# Nanobody design against the molybdopterin synthase sulfur carrier subunit

The target was the molybdopterin synthase sulfur carrier subunit from Actinomycetota.

Target sequence: MSEADGAAKVVFFGAAADRAGVREEKVPVRPDETLGDLWETLSERHPELLPLRATLVFAVNNEYAGPEAPVRDGDEVAVLPPVSGG

Starting nanobody, numbered sequentially along the chain: EVQLVESGGGLVRAGGSLRLSCAASLRTSDIFIGDMGWFRQDPGKEREFVAAIGASRGSPSYPDSVKGRFTISKDNARNAVYLQMNNLKPEDTAVYYCAVLGWGRSTGDEIDYWGQGTQVTVSS

Co-folded model of the target and the binder:
Amino acid sequence: MSEADGAAKVVFFGAAADRAGVREEKVPVRPDETLGDLWETLSERHPELLPLRATLVFAVNNEYAGPEAPVRDGDEVAVLPPVSGG
Amino acid sequence: EVQLVESGGGLVRAGGSLRLSCAASLRTSDIFIGDMGWFRQDPGKEREFVAAIGASRGSPSYPDSVKGRFTISKDNARNAVYLQMNNLKPEDTAVYYCAVLGWGRSTGDEIDYWGQGTQVTVSS
């Protein structure tokens, strides 16, 4: 039995996409996956995001979310940098 | 608020080792402790990522410059992280900062907390 049996679509915007090197990717999720768990997976894949962490905001299915929010199979997770250029 | 206390810095000869410690204390329950890690900075330069350890699974992350020489670990009961630095080189000389990369409150509070820094100096 696979430890993860679903996937979320992660979409990176602006500086987050630049640092990640991709605009979107699928990430395996477990039945009890939280956004905090998912972030740890993203930080393993894209350690270049760690310096930005303080400025990043996350949304699950277009709703801003914190680390305890569930992430389920088929969910879309947006990784959003600050919108101003500077 | 989160208070971070670093220790373990000092002067060491090249090839030597140091172990840095950082304890985080919460002064409010409004902040979820996220990833913890270490950054370093020379005067006049941007801070450089050195190591992080994930809040969920404890997965360590390192840049190539320190991979294989530095090891991050944590003690979840104490909200503390440690950085074991082996085979130190003069280019590792810097002020090392502990950081909590938390999620913060949605009301605009600071979601990234830093210690005061501890000097590490590696002499040839």

Nothing here was measured experimentally; all structures and effects on binding are computational predictions.

## The CDR loops and the target's helices

Round 1 put F32Y, D35L and S59R on the binder, and predicted binding rose sharply over the starting design. In CDR1, Phe32 had packed on the target's Pro67, and Tyr32 also reached Gly36 and Glu68. Asp35 had hydrogen-bonded to the target's Trp39, whereas Leu35 rested lightly against Trp39, Glu40, Ser43 and Leu50.

In CDR2, Ser59 had hydrogen-bonded to the target's Glu40 and Glu44. Arg59 kept the backbone bond to Glu40 and took over a hydrogen bond to Thr41 and a salt bridge with Glu44 from the binder's Arg57, which now paired with the target's Glu33. Adding a positive charge and removing a negative one plausibly suited this acidic surface, though no single change could be credited. All three were kept in the template, the best design so far, on which each round built.

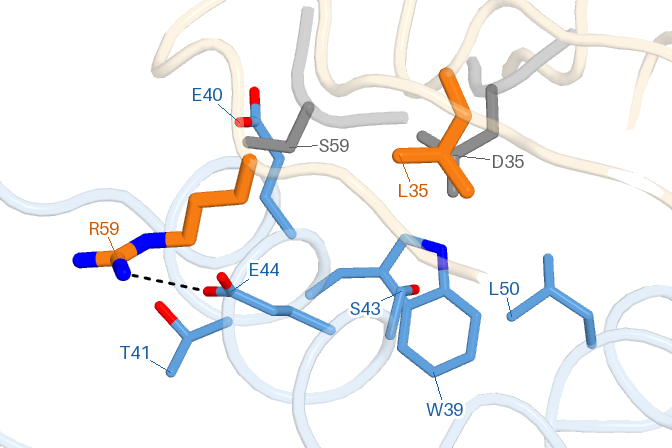
S59R and D35L, with old side chains in gray, new ones in orange and target residues, including Trp39, Glu40 and Glu44, in blue. Dashes in these pictures mark polar contacts in a single prediction; some don't hold up in repeat predictions, and the text doesn't count them.

Round 2 tried Y32M and R59A, and the modelled interface was far worse than the template's. The variant had no reliable pose, so its contacts could not be read. It gave up both the ring lying on the target's Pro67 and the charge paired with Glu44, and either loss may have mattered.

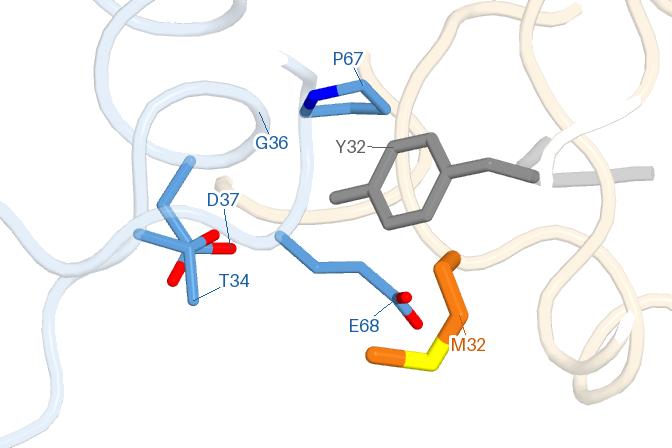
Y32M laid onto the template's pose, near the target's Gly36, Pro67 and Glu68.

In round 3, incorporating G34M, S61G and D112Y was predicted to reduce affinity greatly. Again the binder could not be placed with confidence. In the template, its Gly34 had grazed the target's Glu40, Ser61 had hydrogen-bonded to the backbone of Ser43, and Asp112 in CDR3 had formed a salt bridge with Arg53. Crowding at position 34 or the loss of those polar contacts could have been responsible.

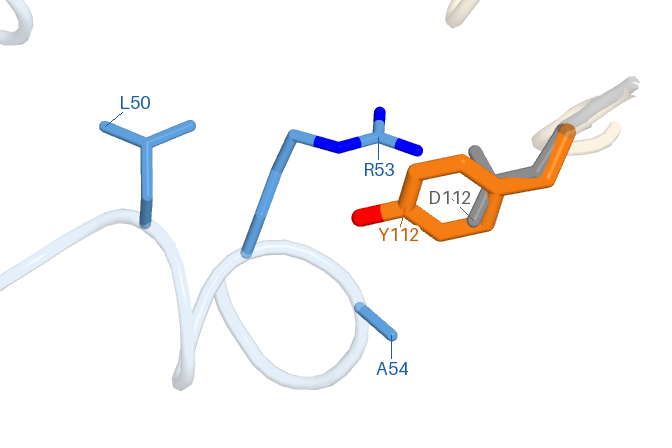
D112Y laid onto the template's pose, beside the target's Leu50, Arg53 and Ala54.

## Around the target's Trp39 and Glu40

Round 4 made P60T in CDR2, and according to the prediction the variant bound better than the template. Proline and threonine both only brushed the target's Glu44, so local contacts did not explain the gain. Farther away, the binder's Trp103 gained packing on the target's Arg53, while its Glu110 lost a salt bridge to that residue. Releasing proline's backbone constraint may have let the binder settle differently. Thr60 joined the template.

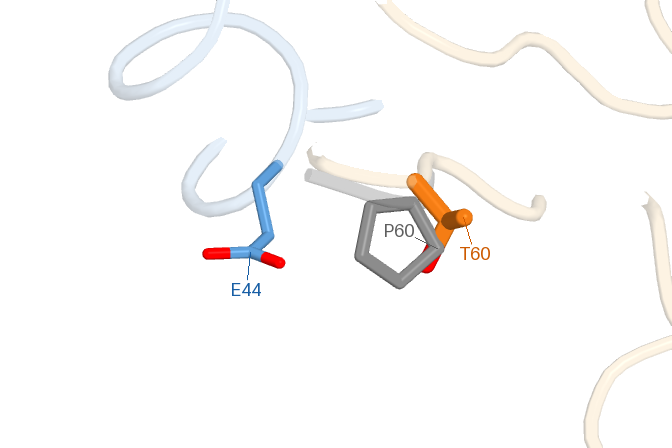
P60T next to the target's Glu44.

With A55Y and T60R on the binder in round 5, predicted binding stayed about level. Tyr55 made the same backbone hydrogen bond to the target's Glu40 as Ala55, and Arg60 remained at the fringe of Glu44 without forming a salt bridge. Neither larger side chain found a new partner, and the template was unchanged.

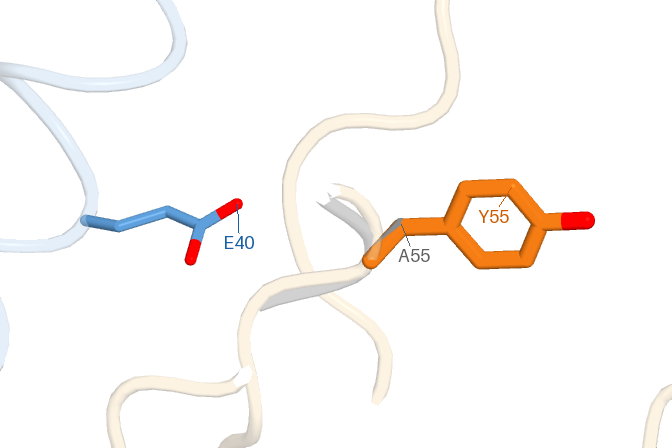
A55Y beside the target's Glu40.

Round 6 combined R57Y and S61K, giving a computed interface far poorer than the template's, with no dependable pose. The binder's Arg57 had formed salt bridges with the target's Asp32, Glu33 and Asp37, despite the like charge of Arg30 nearby. Tyrosine cannot supply that charge, and lysine may have been too long for Ser61's place against the target's Ser43.

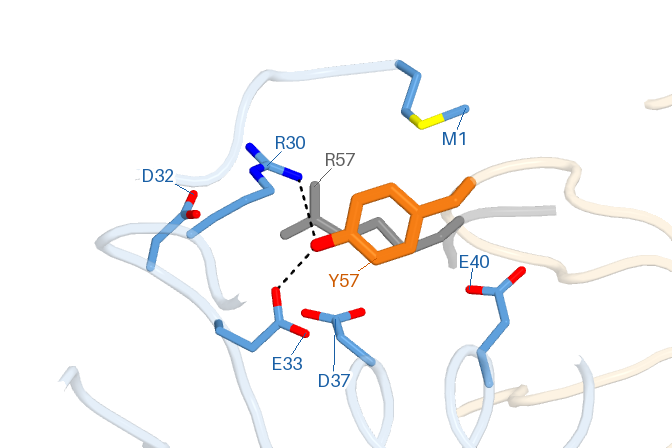
R57Y among the target's Arg30, Asp32, Glu33, Asp37 and Glu40.

In round 7, incorporating L35N alone was expected to weaken affinity substantially. Leu35 had packed on the target's Trp39, while Asn35 hydrogen-bonded to it and packed on Leu50. The binder's Tyr32 and Trp103 both lost packing on the target's Gly36, and its Ser61 lost packing on Ser43. A nonpolar side chain seemed to suit this spot between tryptophan and leucine, where a new hydrogen bond may not repay the cost of taking an amide out of water.

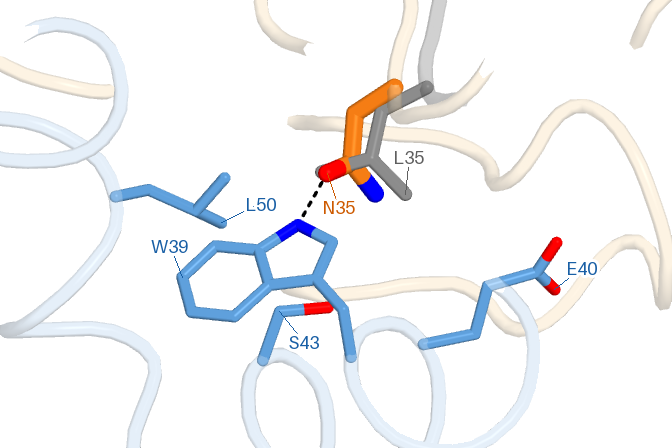
L35N near the target's Trp39, Glu40, Ser43 and Leu50.

Round 8 paired G34S with S56T, and the variant was predicted to bind far less well than the template. Ser34 lightly touched the target's Trp39 as well as Glu40. Thr56 kept Ser56's hydrogen bonds to the target's Asp37 and Glu40 and added another to Glu40. In CDR3, Trp103 lost packing on the target's Arg53 and Glu110 regained its salt bridge there. These shifts did not readily explain so large a drop, though either position may have had little room to spare.

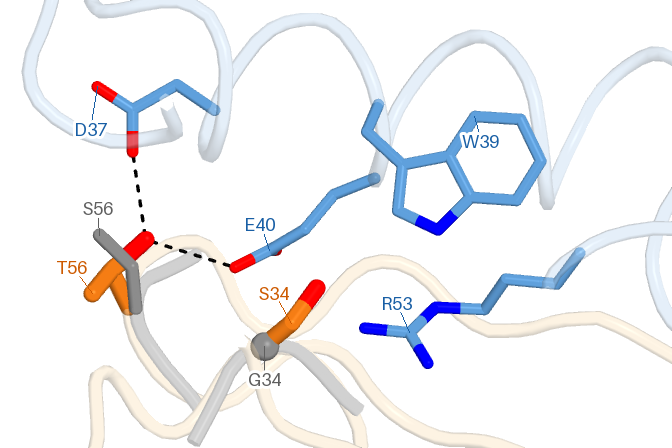
S56T and G34S with the target's Asp37, Trp39, Glu40 and Arg53.

Round 9 placed G54Y, S56I and R57S on the binder, and predicted binding fell steeply, leaving no trustworthy pose. This stretch of CDR2 had held the target's Glu40 through its backbone, with Gly54 close by. The changes added bulk there, removed the hydroxyl facing the target's Asp37 and took away Arg57's charge, any of which could have unseated the loop.

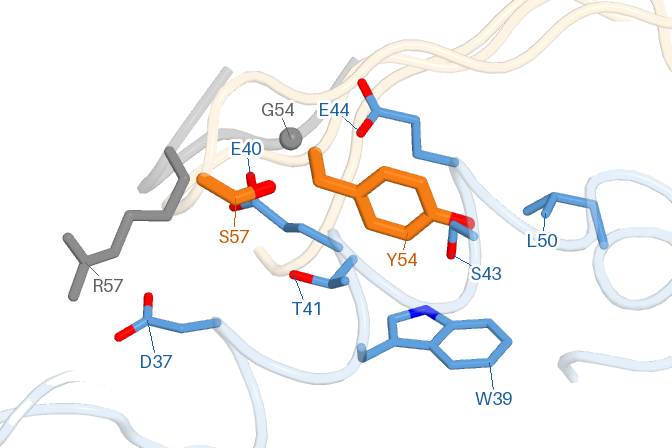
R57S and G54Y laid onto the template's pose, near the target's Asp37, Trp39, Glu40 and Glu44.

## From the target's Glu40 to Arg53 and Glu68

Round 10 introduced A55M and E110T, and the modelled interface was better than the template's. Met55 simply kept the backbone bond to the target's Glu40. In CDR3, Glu110 had packed on the target's Ala54, whereas Thr110 packed on both Arg53 and Ala54 and hydrogen-bonded to the Ala54 backbone. The binder's Leu35 and Trp103 lost packing on the target's Trp39 and Arg53, respectively. The short threonine may have fitted more snugly, but its effect was not separated from the methionine's. Both changes were carried forward.

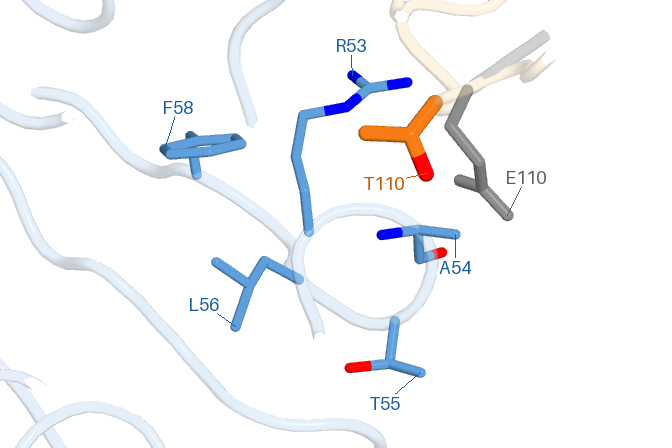
E110T against the target's Arg53, Ala54 and Leu56.

In round 11, incorporating Y32F left predicted affinity essentially unaltered. Phe32 still packed on the target's Pro67 and Glu68, though not on Gly36, and the binder's Leu35 gained packing on Trp39 and Glu40. The ring therefore appeared to matter more than its hydroxyl, suggesting that round 1 owed its gain mainly to the other changes. The template kept Tyr32.

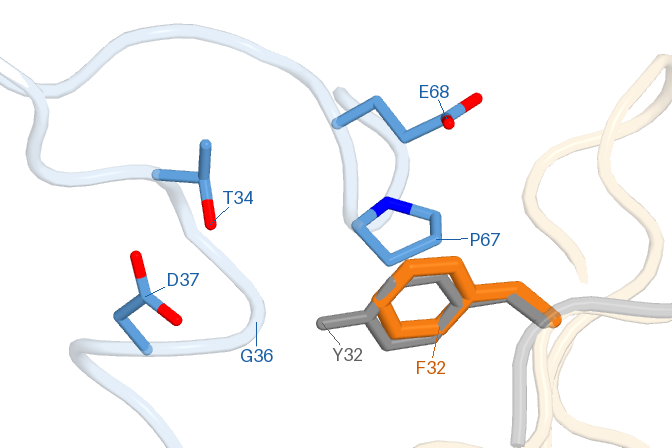
Y32F by the target's Gly36, Pro67 and Glu68.

Round 12 made R59A and R105Y, and by the prediction the variant bound worse than the template. Ala59 kept the backbone bond to the target's Glu40 but lost the hydrogen bond to Thr41 and the salt bridge with Glu44. In CDR3, Tyr105 merely packed on the target's Glu68, with which Arg105 had formed a salt bridge. The binder's Arg57 also lost its bridges to Asp32 and Asp37. Weaker charge pairing was a likely cause, though it could not be pinned on one change.

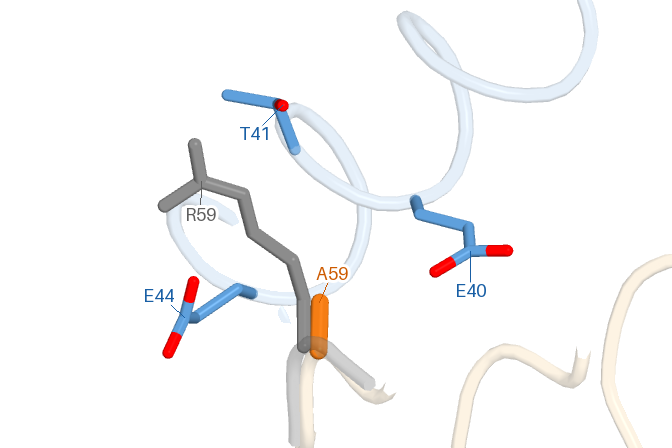
R59A facing the target's Glu40, Thr41 and Glu44.

Round 13 put S56P and L101R on the binder, and computed binding dropped heavily, with no convincing pose. Proline has neither the hydroxyl nor the backbone NH that serine could offer the target's Asp37 and Glu40. In CDR3, Leu101 had packed on the target's Arg53, so an arginine there risked both crowding and charge repulsion.

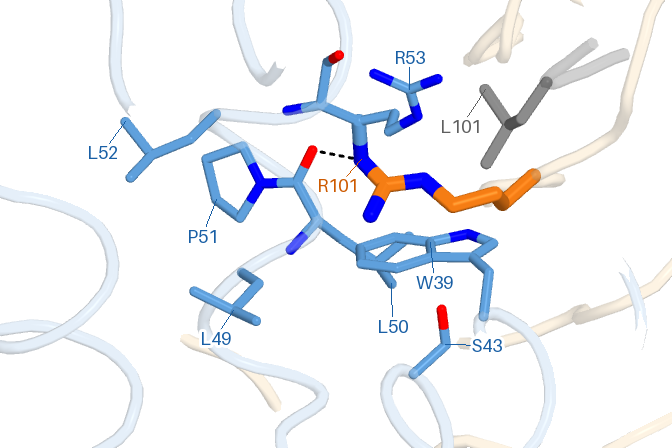
L101R laid onto the template's pose, near the target's Trp39, Leu50 and Arg53.

## The Glu44 and Arg53 sides of the interface

Round 14 tested R59W alone, and its predicted interface was much weaker than the template's. Trp59 packed on the target's Glu40 and Glu44 but made none of arginine's hydrogen bonds or its salt bridge. The binder's Phe49, Arg57 and Ser61 also lost contacts with the target's Pro51, Asp32 and Ser43, respectively. This acidic helix face evidently favored a flexible, positive hydrogen-bond donor over a bulky ring.

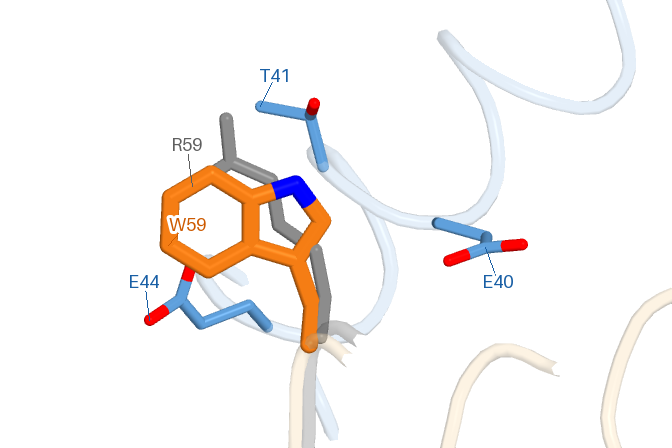
R59W against the target's Glu40, Thr41 and Glu44.

In round 15, incorporating R59N, W103Y and D109M was predicted to lower affinity. Asn59 hydrogen-bonded to the target's Glu44 but lacked the salt bridge and the bonds to Glu40 and Thr41. Trp103 had packed on the target's Trp39, Phe58 and Pro67, while the smaller Tyr103 reached only Pro67. Position 109 made no lasting contact either way, so the other two changes were the likelier causes.

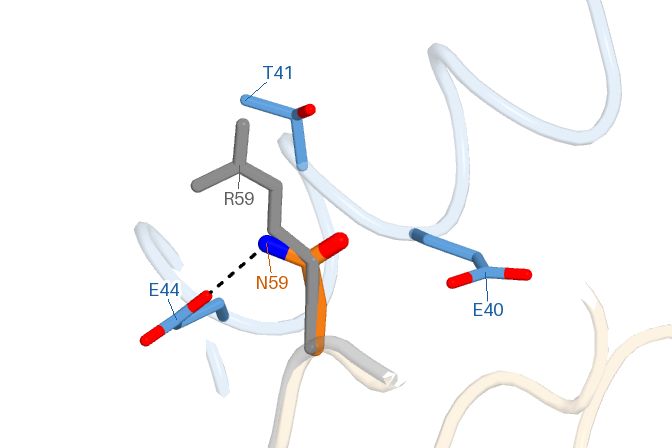
R59N beside the target's Glu40, Thr41 and Glu44.

Round 16 made T110P, and the variant was modelled as binding about as well as the template. Pro110 still packed on the target's Ala54 but lost threonine's hydrogen bond and its packing on Arg53. The binder's Asp112 lost its salt bridge with Arg53, while Trp103 gained packing on the target's Arg53 and Leu35. Threonine's hydrogen bond thus seemed replaceable, although Thr110 stayed in the template.

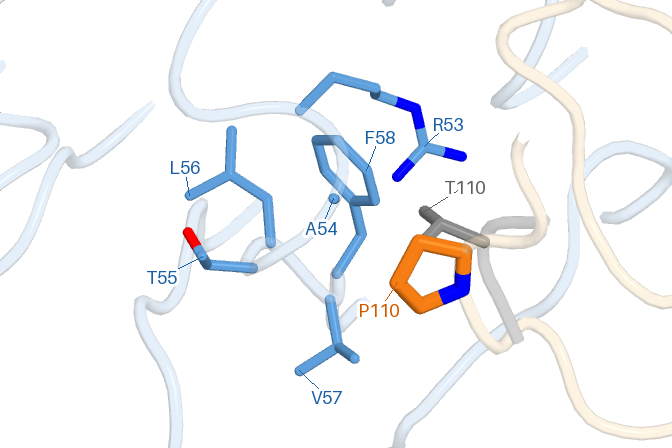
T110P near the target's Arg53, Ala54 and Leu56.

With R59T, T60P and D112N on the binder in round 17, predicted binding went down. Thr59 retained only packing on the target's Glu40 and Glu44, and Pro60 skimmed Glu44 as threonine had. Asn112 replaced the salt bridge to the target's Arg53 with a hydrogen bond. New bonds from the binder's Leu101 and Thr110 to the target's Arg53 and Leu56 apparently did not compensate. The result agreed with the earlier preferences for Arg59 and Thr60 without isolating either.

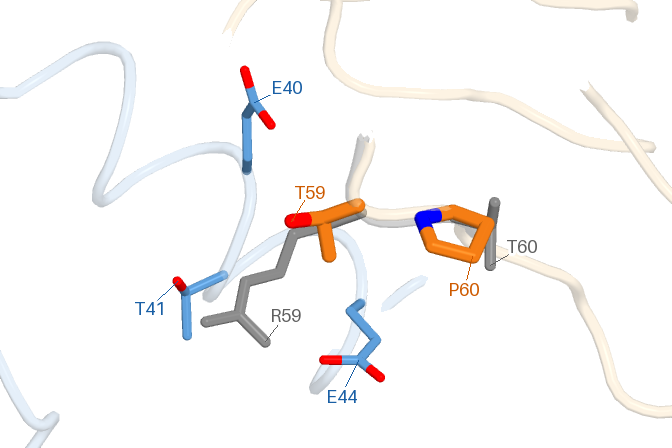
R59T and T60P with the target's Glu40, Thr41 and Glu44.

Round 18 tried L35D, and the computed interface was far worse than the template's. Leu35 had only lightly touched the target's Trp39, Ser43 and Leu50, while Asp35 hydrogen-bonded to Trp39. The binder's Met55 lost its backbone bond to the target's Glu40, and its Phe49 and Ser61 lost packing on Pro47 and Ser43. Since neutral asparagine had also fared badly, polarity seemed a better explanation than charge alone.

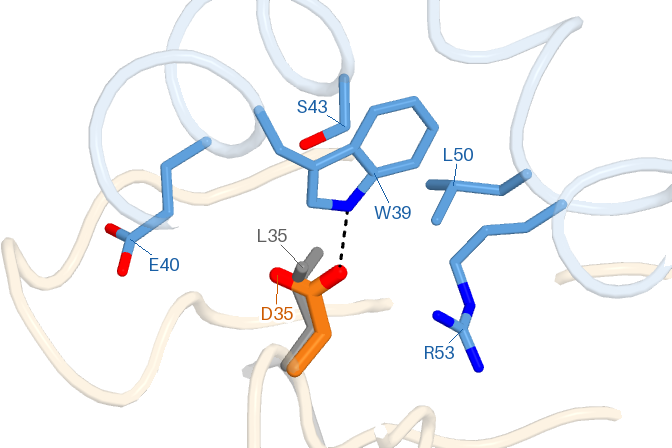
L35D among the target's Trp39, Glu40, Ser43 and Leu50.

In round 19, incorporating D112E made no appreciable difference to predicted affinity. The longer Glu112 packed on the target's Ala54 instead of forming a salt bridge with Arg53, and the binder's Trp103 gained packing on Arg53. As in round 16, the bridge appeared dispensable when other packing replaced it. The template kept Asp112.

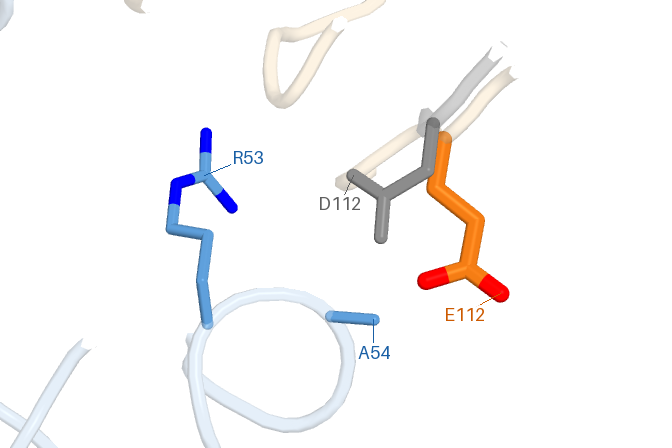
D112E beside the target's Arg53 and Ala54.

## What the target wants from a binder

The best design overall came from round 10 and carried F32Y, D35L, A55M, S59R, P60T and E110T. It was predicted to bind far better than the starting nanobody, with a confidently modelled interface.

Final sequence: EVQLVESGGGLVRAGGSLRLSCAASLRTSDIYIGLMGWFRQDPGKEREFVAAIGMSRGRTSYPDSVKGRFTISKDNARNAVYLQMNNLKPEDTAVYYCAVLGWGRSTGDTIDYWGQGTQVTVSS

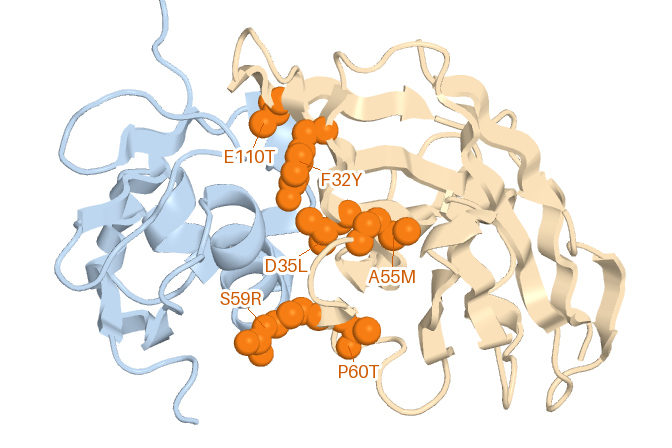
The whole final complex, with the target in pale blue, the binder in pale orange and side chains that differ from the start as orange spheres.

The predictions favored a CDR2 whose backbone held the target's Glu40, with Arg59 reaching Thr41 and Glu44 and threonine rather than proline at binder position 60. The binder's Arg57 met the target's Asp32, Glu33 and Asp37, and its Arg105 met Glu68, although these arginines were only replaced alongside other changes.

Nonpolar contacts completed the modelled interface. The predictions favored leucine at binder position 35 near the target's Trp39, and tyrosine or phenylalanine at 32 on Pro67. The binder's Trp103 spanned the target's Trp39, Phe58 and Pro67, its Phe49 covered Pro47, Leu50 and Pro51, and its Leu101 lay on Arg53. There was more freedom at binder position 110, which accepted threonine or proline, and at 112, which accepted either acidic residue.

The clearest choices to avoid, by these predictions, were asparagine or aspartate at binder position 35 and tryptophan at 59. Every variant that altered the binder's Gly34, Gly54, Ser56 or Ser61 also fared much worse, though always with other changes present, so the evidence tentatively favored keeping those small residues.